# Mutating an antibody Fv against a LytTR-type domain protein

The target is an HTH LytTR-type domain-containing protein from Paenibacillaceae.

Target sequence: MAGLAVQTRDLYEDFEVERDILFFKLGSHGQVSFHGQNYNLKKRMSADEVQTLTRHASFVRLKSDCYVNAGKVSSIEDDRLYFGAKDAKSLTVSKRQQQLVRERMGR

Starting Fv, with the heavy and light chains each numbered sequentially: VH: EVQLVESGGGLVQPGGSLRLSCATSGFTFKKYLMSWVRQPPGKALEWLGFIHSKMLMYTTEYSASVKGRFSISRDNSQSILYLQMNTLRAEDSATYYCARGGDKSNNMAYWGQGTSVTVSS VL: DIVMTQSPSSLAVSAGEKVTMSCKSSQSLLFEVFNINFLAWYQQKPGQSPKLLIYWASNRESGVPDRFTGSGSGTDFTLTINGVQAEDLAVYYCKQSFNGYTFGGGTKLELK

Co-folded model of the target and the binder:
């Protein structure tokens, strides 16, 4: 069972993307879906903020709309990135995407 | 009410250092990008750098003209923005403004009144 | 480094006239993901701090009169004042926010 997302304004406004976020996805109308270890947060962001996120060195672009925090990847198995135990969050990735993540993890 | 008040300007010798402060109130400081901009007398505005919000990891960017000599920091517990200026030169003489990013874009929607810095012997 | 060039450097017009001023960037300011140009316009009246007028090339900041219109895309941008008023006496700056910030040199508006 996935953990319950904690949704207080103060909690979400205090998070740091590099420290707290495993991956994020770009949605329509400036929505960004931030995926933390035990929660998900959708936040409407300015175009300027989105550009800043997509340029940040901690994140590897997997798709046009999906960016992963390479420092949070614990393993890559069966064409999936894992962020902890096998029942934790994971992302399906191509072989090229796996190579991109491995290169960032080694650094 | 959003307020930004710069201080710490004054006369300084070439090669010296100076730290400017921007005291803020009326908003949750850590949620906003903050910028420093200067303007020599009678001349154009020049962006110096900014420091991002907490969510964007307080990362900094600087103009090429000051990179390596100036640094931007923030004290989020006291809601104060700082500009540390080292190795000052005569061409650094200007009015210095702090500015807060807007709610819809990072553009500088709120400005302080400015503080004057004069670099001369 | 993105270079911003404004023209003219100054101009004088009569109250009620239409004014246009140009801002050109050395590279495109278009963020294609959202189709947004990272170009802003600022007004600085004599003895005052700058004031944001226009963001994302064409969006008026709250409280800015609708006589101020921003337009353009990519590398070429225009600020238009439809029916200039006495309080519009100022220097107008464009600024890119695509990579760091860069201000243009300014256009000084004078009233005859």
């Amino acid at each position: 069972m996935a953990g319950l997302a904690v949704q207080t304004r103060d909690l979400y406004e205090d998070f740091e993307v590099e420290r707290d976020i495993l991956f994020f996805k770009l949605g329509s109308h400036g929505q960004v879906s931030f995926h933390g270890q035990n929660y998900n947060l959708k936040k409407r962001m300015s175009a300027d903020e989105v550009q800043t996120l997509t340029r940040h060195a901690s994140f590897v672009r997997l798709k046009s709309d999906c960016y992963v925090n390479a420092g949070k990847v614990s393993s890559i198995e069966d064409d999936r990135l894992y962020f902890g135990a096998k029942d934790a969050k994971s992302l399906t990735v191509s072989k090229r995407q796996q190579q991109l993540v491995r290169e960032r993890m080694g650094r | 009410e959003v307020q930004l008040v710069e201080s710490g300007g004054g006369l300084v010798q070439p090669g010296g250092s100076l730290r400017l402060s921007c005291a803020t109130s009326g908003f949750t400081f850590k949620k906003y990008l903050m910028s420093w901009v200067r303007q020599p007398p009678g001349k154009a505005l020049e962006w110096l750098g900014f420091i991002h919000s907490k969510m964007l990891m307080y990362t900094t960017e600087y103009s090429a003209s000051v990179k390596g000599r100036f640094s931007i920091s923030r004290d989020n517990s006291q809601s104060i923005l700082y500009l540390q200026m080292n190795t000052l030169r005569a061409e650094d003489s200007a009015t210095y403004y702090c500015a807060r990013g807007g709610d819809k874009s990072n553009n500088m929607a709120y400005w302080g009144q400015g503080t004057s810095v004069t670099v001369s012997s | 480094d993105i270079v911003m060039t404004q023209s003219p450097s100054s101009l004088a017009v009569s109250a009620g006239e239409k004014v246009t001023m140009s801002c050109k960037s050395s590279q495109s300011l278009l963020f294609e993901v959202f189709n947004i140009n990272f170009l802003a316009w600022y007004q600085q009246k004599p003895g005052q701090s700058p004031k944001l007028l226009i963001y994302w090339a064409s969006n008026r900041e709250s409280g800015v009169p609708d006589r101020f219109t921003g337009s353009g895309s990519g590398t070429d941008f225009t600020l238009t004042i439809n029916g200039v008023q006495a309080e519009d006496l100022a220097v107008y700056y464009c600024k890119q926010s695509f990579n760091g910030y860069t201000f243009g040199g300014g256009t000084k508006l004078e009233l005859k």

All structures here are predicted, and all outcomes are computed from their interfaces rather than measured.

## Heavy Met57 to Trp, light Trp56 to Met

Problem: What happens when heavy Met57 in CDR-H2 and light Trp56 in CDR-L2 trade side chains?

Solution: The mutant is far inferior by the score, so the starting design remains the template, the best design so far. Heavy Met57 rests against target Glu18 and His56, while light Trp56 hydrogen-bonds to target Asp48. Methionine cannot donate that bond, and tryptophan may crowd the heavy site. The mutant cannot be placed reliably, however, and either mutation could be responsible.

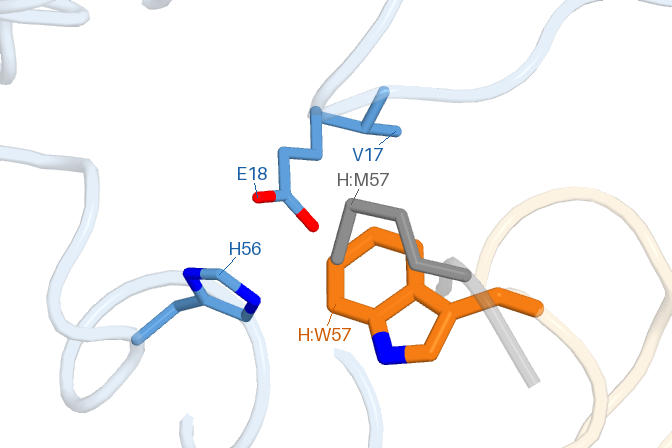
Heavy Met57 to Trp, with the old side chain in gray, the new one in orange, and target Val17, Glu18 and His56 in blue. In every panel, a dashed line is a polar contact in that particular model; a bond that most other predictions lack is treated as absent in the text.

## Light Ile36 to Val

Problem: How does trimming one carbon from this CDR-L1 residue affect the design?

Solution: It is superior by the score and becomes the template. Both side chains lie against target Ala47, and elsewhere heavy Lys54 loses its salt bridge to target Asp14. These contacts do not explain the gain.

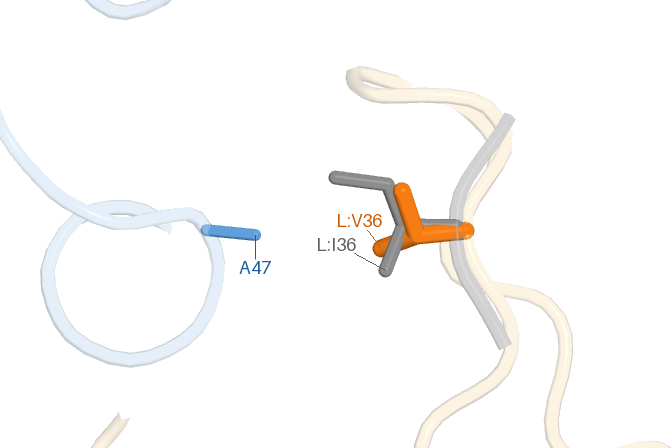
Light Ile36 to Val beside target Ala47.

## Heavy Leu56 to Ile

Problem: Does it matter where this CDR-H2 side chain branches?

Solution: The score is about level, and the template stays. Leucine reaches target Thr52 and Leu53, whereas isoleucine keeps only Thr52. Heavy Met55 and Met57 also give up some packing, apparently at little cost.

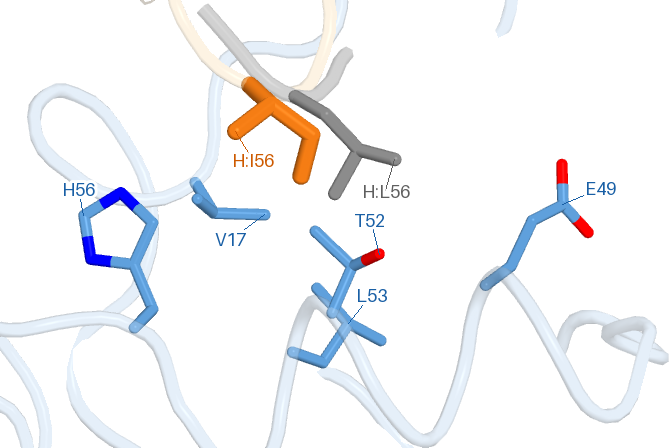
Heavy Leu56 to Ile near target Thr52 and Leu53.

## Light Phe98 to Trp

Problem: What does a larger ring do in CDR-L3?

Solution: The score hardly moves, and Phe98 is retained. Both residues hydrogen-bond to target Gln51 and Arg55 through the backbone, which probably makes the extra ring area unimportant.

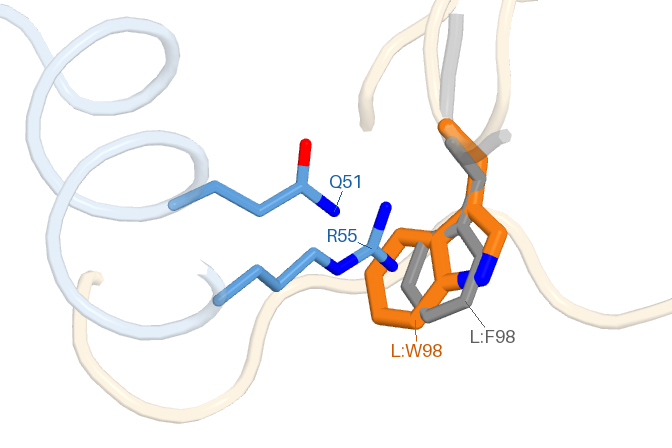
Light Phe98 to Trp with target Gln51 and Arg55.

## Light Phe31 to Tyr, light Phe38 to Asp

Problem: How does CDR-L1 respond to a new hydroxyl and a new carboxylate?

Solution: By the score, this pair is inferior, and it is dropped. Light Tyr31 preserves the packing on target Ala47, Val50 and Gln51. Light Asp38 replaces a ring that covered target Ala47, Asp48 and Gln51. It hydrogen-bonds to Gln51 but puts a negative charge beside Asp48, which also loses its bond to light Trp56. Repulsion and lost packing make light Asp38 the likelier cause, though it is not tested alone.

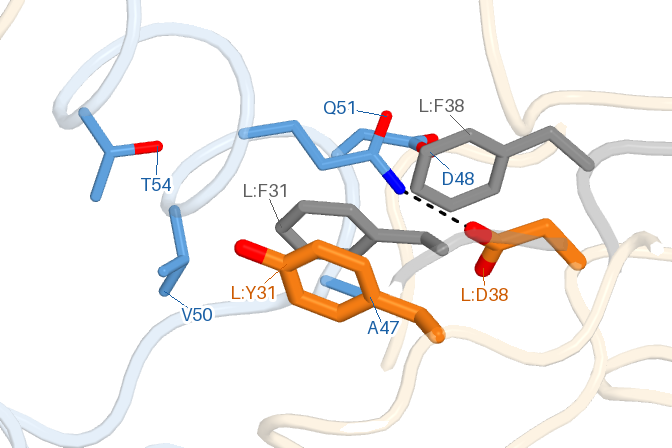
Light Phe31 to Tyr and Phe38 to Asp near target Ala47, Asp48, Val50 and Gln51.

## Heavy Met55 to Ile, light Ser97 to Asp

Problem: What follows from a branched side chain in CDR-H2 and an acid in CDR-L3?

Solution: The result is far inferior by the score, and neither mutation is kept. Flexible heavy Met55 fits against target Phe15, Lys43 and Met45. The shorter isoleucine keeps the backbone bond to target Val17 but no longer reaches Met45. Light Asp97 makes little contact, yet brings negative charge near target Asp48. The whole binder also shifts, so the two effects cannot be separated.

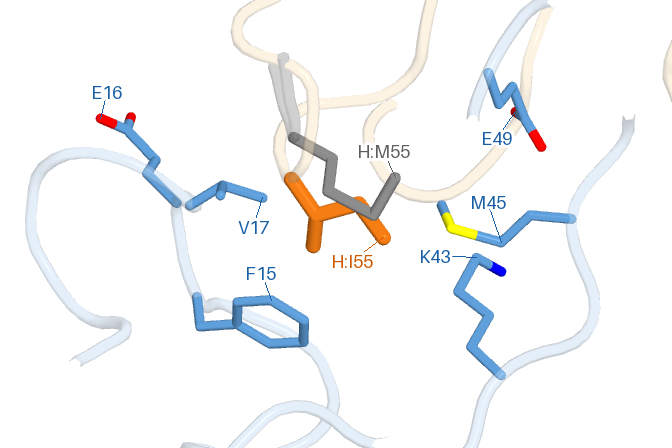
Heavy Met55 to Ile among target Phe15, Val17, Lys43 and Met45.

## Heavy Lys104 to Ser, light Phe31 to Leu

Problem: How do smaller side chains fare at these CDR-H3 and CDR-L1 positions?

Solution: They prove far inferior by the score, leaving the template unchanged. Heavy residue 104 only grazes target Ser46 in either form. Light Leu31, however, loses the ring's close packing on target Ala47, Val50 and Gln51. This suggests that the target helix favors a broad aromatic face, although removing the lysine's charge may contribute.

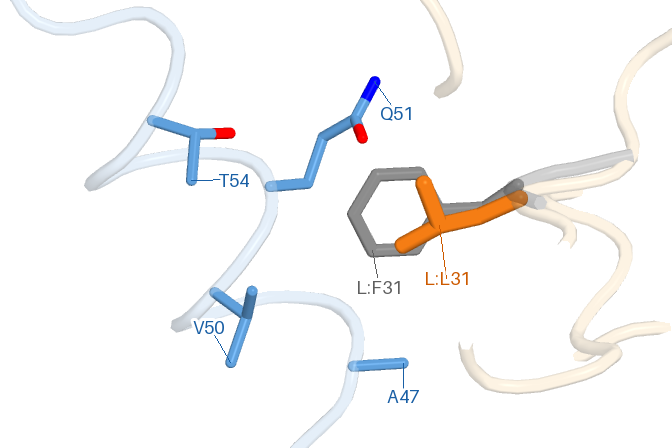
Light Phe31 to Leu near target Ala47, Val50 and Gln51.

## Light Phe34 to Ile, light Phe98 to Leu

Problem: What if one ring each in CDR-L1 and CDR-L3 becomes aliphatic?

Solution: The mutant is inferior by the score and is set aside. Light Ile34 holds target Ala47 and Val50 but loses Gly30, and neighboring light Phe31 trades its contacts with Ala47 and Val50 for target Arg55. Light Leu98 keeps both backbone bonds. Disturbed CDR-L1 packing is one possible cause, but losing the ring at light 98 could also matter.

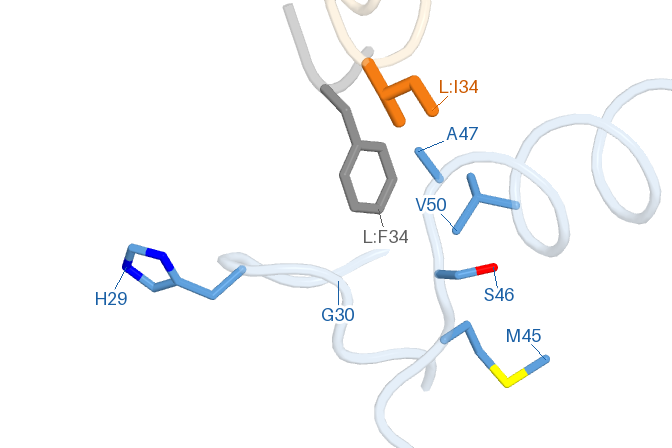
Light Phe34 to Ile near target Gly30, Ala47 and Val50.

## Light Phe34 to Asp

Problem: What does a charge do at this CDR-L1 position?

Solution: Aspartate is far inferior by the score, so phenylalanine stays. The ring covers target Gly30, Ala47 and Val50, a largely nonpolar patch that would offer a carboxylate little in return for shedding water. This remains an inference, because the mutant has no dependable predicted binding position.

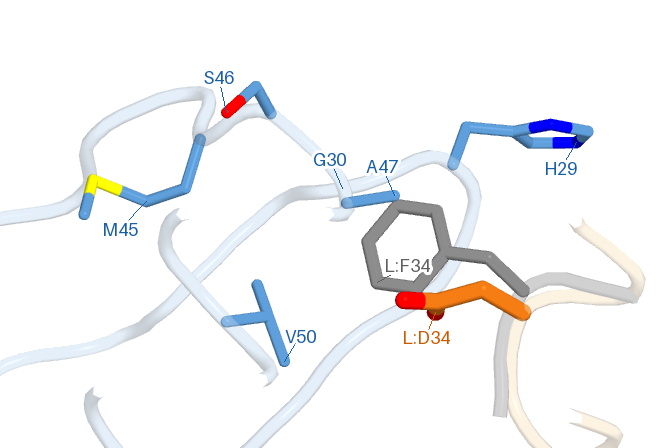
Light Phe34 to Asp, laid onto the template's pose, near target Gly30, Ala47 and Val50.

## Heavy Met57 to Ser

Problem: How does a small polar residue compare with methionine here in CDR-H2?

Solution: Serine is superior by the score and enters the template. Methionine's packing on target Val17, Glu18 and His56 gives way to a hydrogen bond with the Glu18 backbone, and heavy Lys54 regains its salt bridge to target Asp14. The gain could come from those polar contacts or simply from reduced bulk.

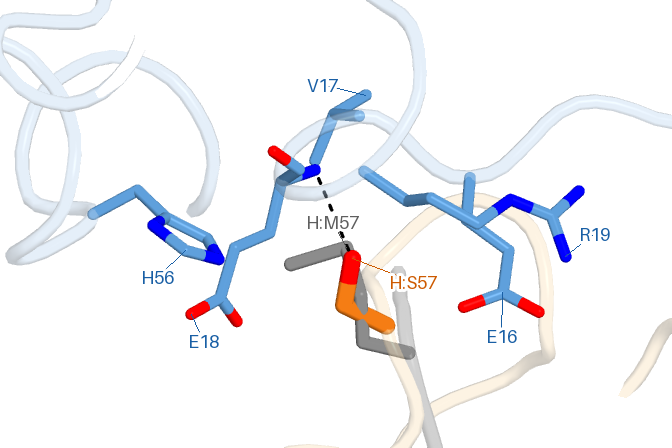
Heavy Met57 to Ser near target Val17, Glu18 and His56.

## Heavy Lys30 to Asp

Problem: What is the effect of reversing this CDR-H1 charge?

Solution: The score is essentially unchanged, and lysine is kept. A salt bridge with target Asp14 becomes a pairing of like charges, so the contacts alone would suggest a penalty. Perhaps water screens the charges at this site.

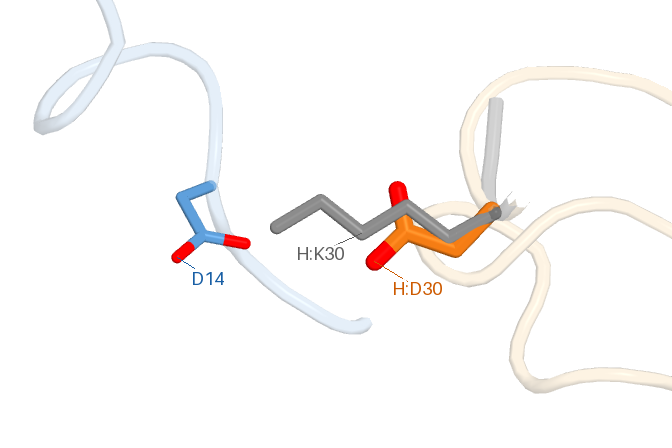
Heavy Lys30 to Asp beside target Asp14.

## Heavy Ser105 to Arg

Problem: How does a long, positive side chain fare in CDR-H3?

Solution: It roughly ties with the template by the score and is not adopted. Serine scarcely reaches target Asp48, while arginine lies against it without forming a salt bridge. New contacts appear with target Ser46 and His56, but heavy Met55 loses target Lys43 and light Trp56 loses target Ala47. The changes may cancel.

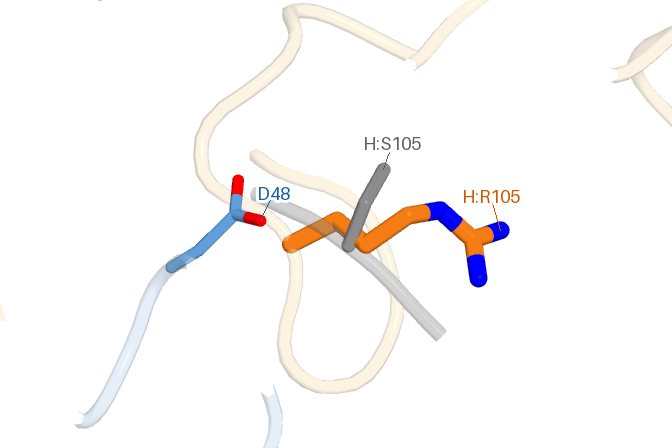
Heavy Ser105 to Arg beside target Asp48.

## Heavy Leu56 to Phe, heavy Tyr58 to Phe

Problem: What comes of placing two phenylalanines in CDR-H2?

Solution: This mutant is far superior by the score, and both mutations join the template. Heavy Phe56 keeps leucine's contacts with target Thr52 and Leu53 and adds Val17 and Glu49, spanning two stretches of the target chain. Heavy Met55 now also packs against Val17, and heavy Ser57 switches its hydrogen bond from target Glu18 to Glu16.

Heavy Tyr58 only brushes target Glu16, and its replacement has no consistent contact. Fuller packing by Phe56 is therefore the likelier explanation, although neither mutation is tested separately.

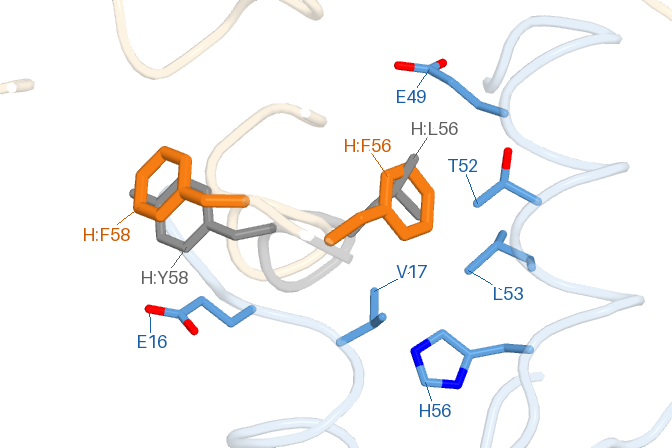
Heavy Leu56 to Phe and Tyr58 to Phe near target Glu16, Val17, Glu49, Thr52 and Leu53.

## Heavy Ser57 to Gly

Problem: What happens when this CDR-H2 side chain is removed?

Solution: By the score, little changes, and serine remains. Glycine loses the hydrogen bond to target Glu16, while heavy Lys54 moves its salt bridge from target Asp14 to Glu16. That switch may compensate, or small size may matter more at heavy 57 than the hydroxyl does.

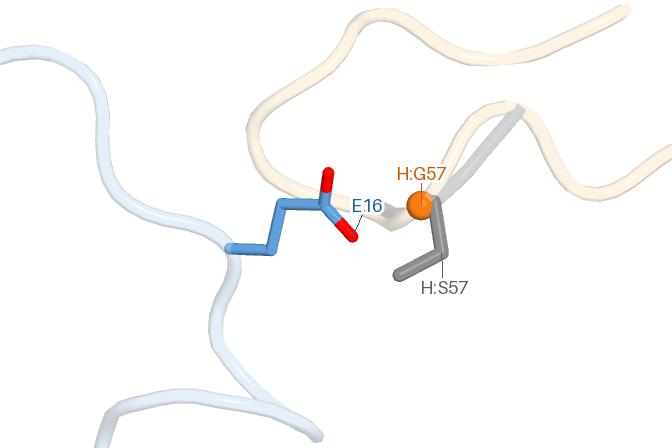
Heavy Ser57 to Gly beside target Glu16.

## Light Phe34 to Ile, light Val36 to Ile

Problem: How does CDR-L1 fare with isoleucine at both positions?

Solution: The score stays about even, and the template stands. Light Ile34 keeps target Ala47 and Val50 but loses Gly30 and Ser46, while light Ile36 packs more closely on Ala47. Light Phe31 rearranges as it does when Ile34 is paired with light Leu98, so that movement alone seems not to explain the earlier loss. Leu98 may have mattered there, or Ile36 and the newer template may compensate here.

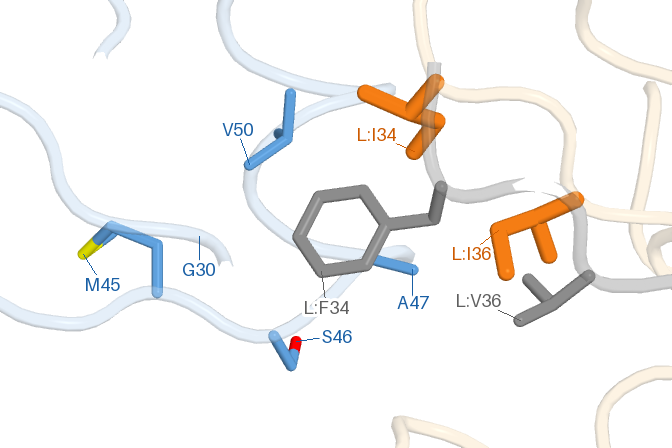
Light Phe34 to Ile and Val36 to Ile near target Gly30, Ser46, Ala47 and Val50.

## Light Phe34 to Leu

Problem: How does leucine compare with the ring at this CDR-L1 site?

Solution: The two are comparable by the score, and phenylalanine is retained. Leucine covers target Gly30, Ala47 and Val50, missing only Ser46. Taken with the isoleucine and aspartate mutants, this suggests that the site needs hydrophobic bulk more than aromaticity.

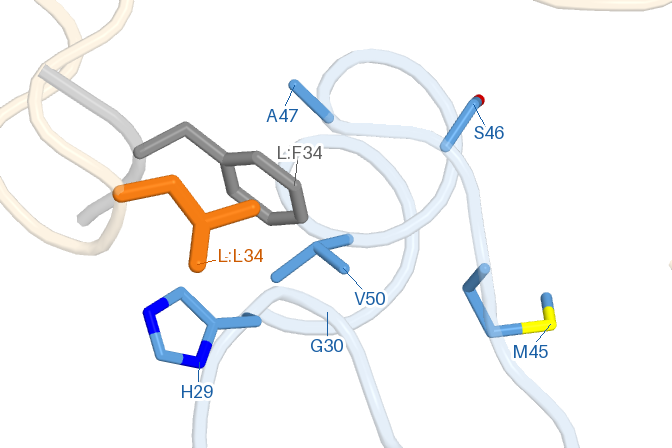
Light Phe34 to Leu near target Gly30, Ser46, Ala47 and Val50.

## Light Phe98 to Tyr

Problem: What does adding a hydroxyl to this CDR-L3 ring do?

Solution: It makes no clear difference to the score and is not carried forward. The backbone bonds to target Gln51 and Arg55 persist, as they do with tryptophan, which probably explains why the three aromatics behave alike.

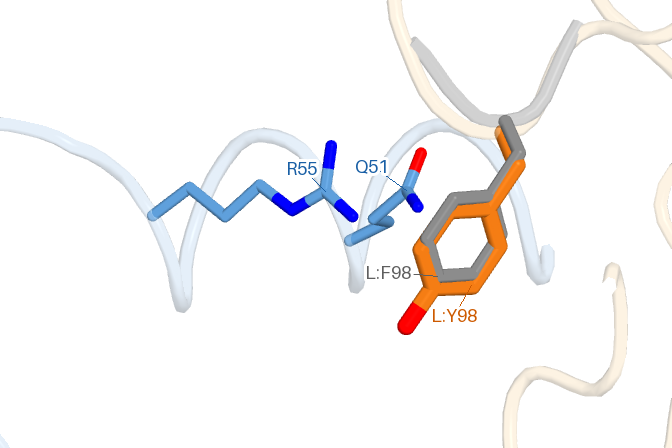
Light Phe98 to Tyr with target Gln51 and Arg55.

## Heavy His52 to Thr, light Ser97 to His

Problem: What if CDR-H2 gives up a histidine and CDR-L3 acquires one?

Solution: The pair comes out inferior by the score and is discarded. Light His97 hydrogen-bonds to target Asp48, which serine hardly reaches, while heavy residue 52 loses its faint contact with target Thr52. Heavy Lys31 gains a salt bridge to target Glu13, but heavy Lys54 and Ser57 lose their links to target Asp14 and Glu16. The losses may outweigh the gains, and either mutation could be the cause.

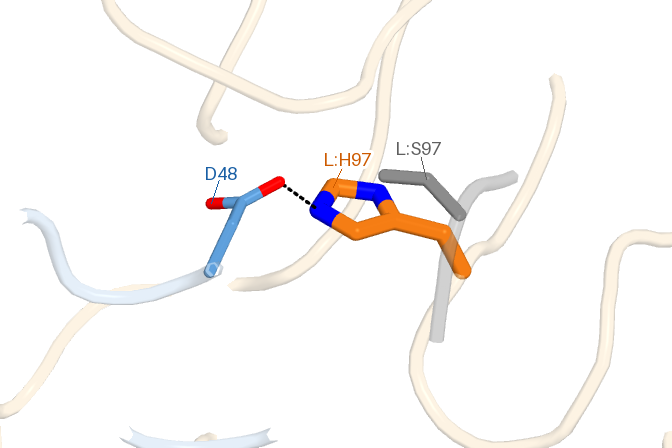
Light Ser97 to His beside target Asp48.

## Light Ile36 to Val with heavy Leu56 to Phe, Met57 to Ser and Tyr58 to Phe

The best design overall carries these four mutations. It is far superior to the start by the score, and its interface is predicted with confidence.

Final sequence: VH: EVQLVESGGGLVQPGGSLRLSCATSGFTFKKYLMSWVRQPPGKALEWLGFIHSKMFSFTTEYSASVKGRFSISRDNSQSILYLQMNTLRAEDSATYYCARGGDKSNNMAYWGQGTSVTVSS VL: DIVMTQSPSSLAVSAGEKVTMSCKSSQSLLFEVFNVNFLAWYQQKPGQSPKLLIYWASNRESGVPDRFTGSGSGTDFTLTINGVQAEDLAVYYCKQSFNGYTFGGGTKLELK

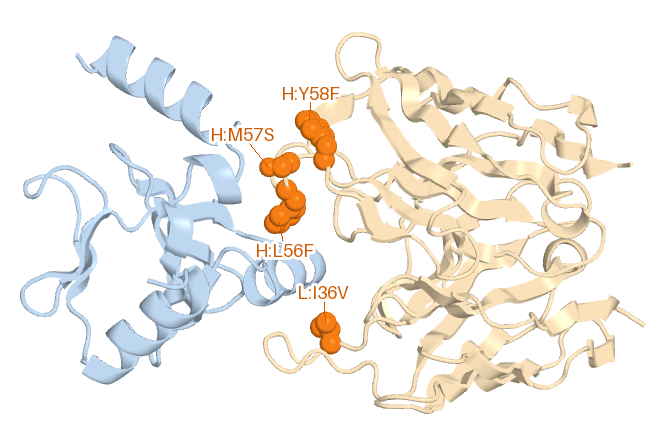
The whole final complex, with the target in pale blue, the binder in pale orange and the side chains that differ from the start as orange spheres.

For this target, the predictions favor two hydrophobic clusters. In CDR-H2, heavy Met55 reaches target Phe15, Val17, Lys43 and Met45, and an aromatic ring at heavy 56 bridges target Val17 and the helix bearing Glu49, Thr52 and Leu53. A small residue is preferred next to it at heavy 57.

On the light chain, the predictions favor aromatics at 31 and 38 and a sizeable hydrophobic residue at 34, together covering target Ala47, Asp48, Val50 and Gln51. Valine suits light 36, for unclear reasons. Light Trp56 supplies a hydrogen bond to target Asp48, and light 98 bonds through its backbone while accepting phenylalanine, tyrosine or tryptophan.

The predictions argue against an acid at light 34. Less certainly, because the mutations come in pairs, they also disfavor acids near target Asp48, leucine at light 31, isoleucine at heavy 55 and tryptophan at heavy 57. Individual salt bridges to target Asp14 appear dispensable, so close nonpolar packing is the better guide to predicted binding.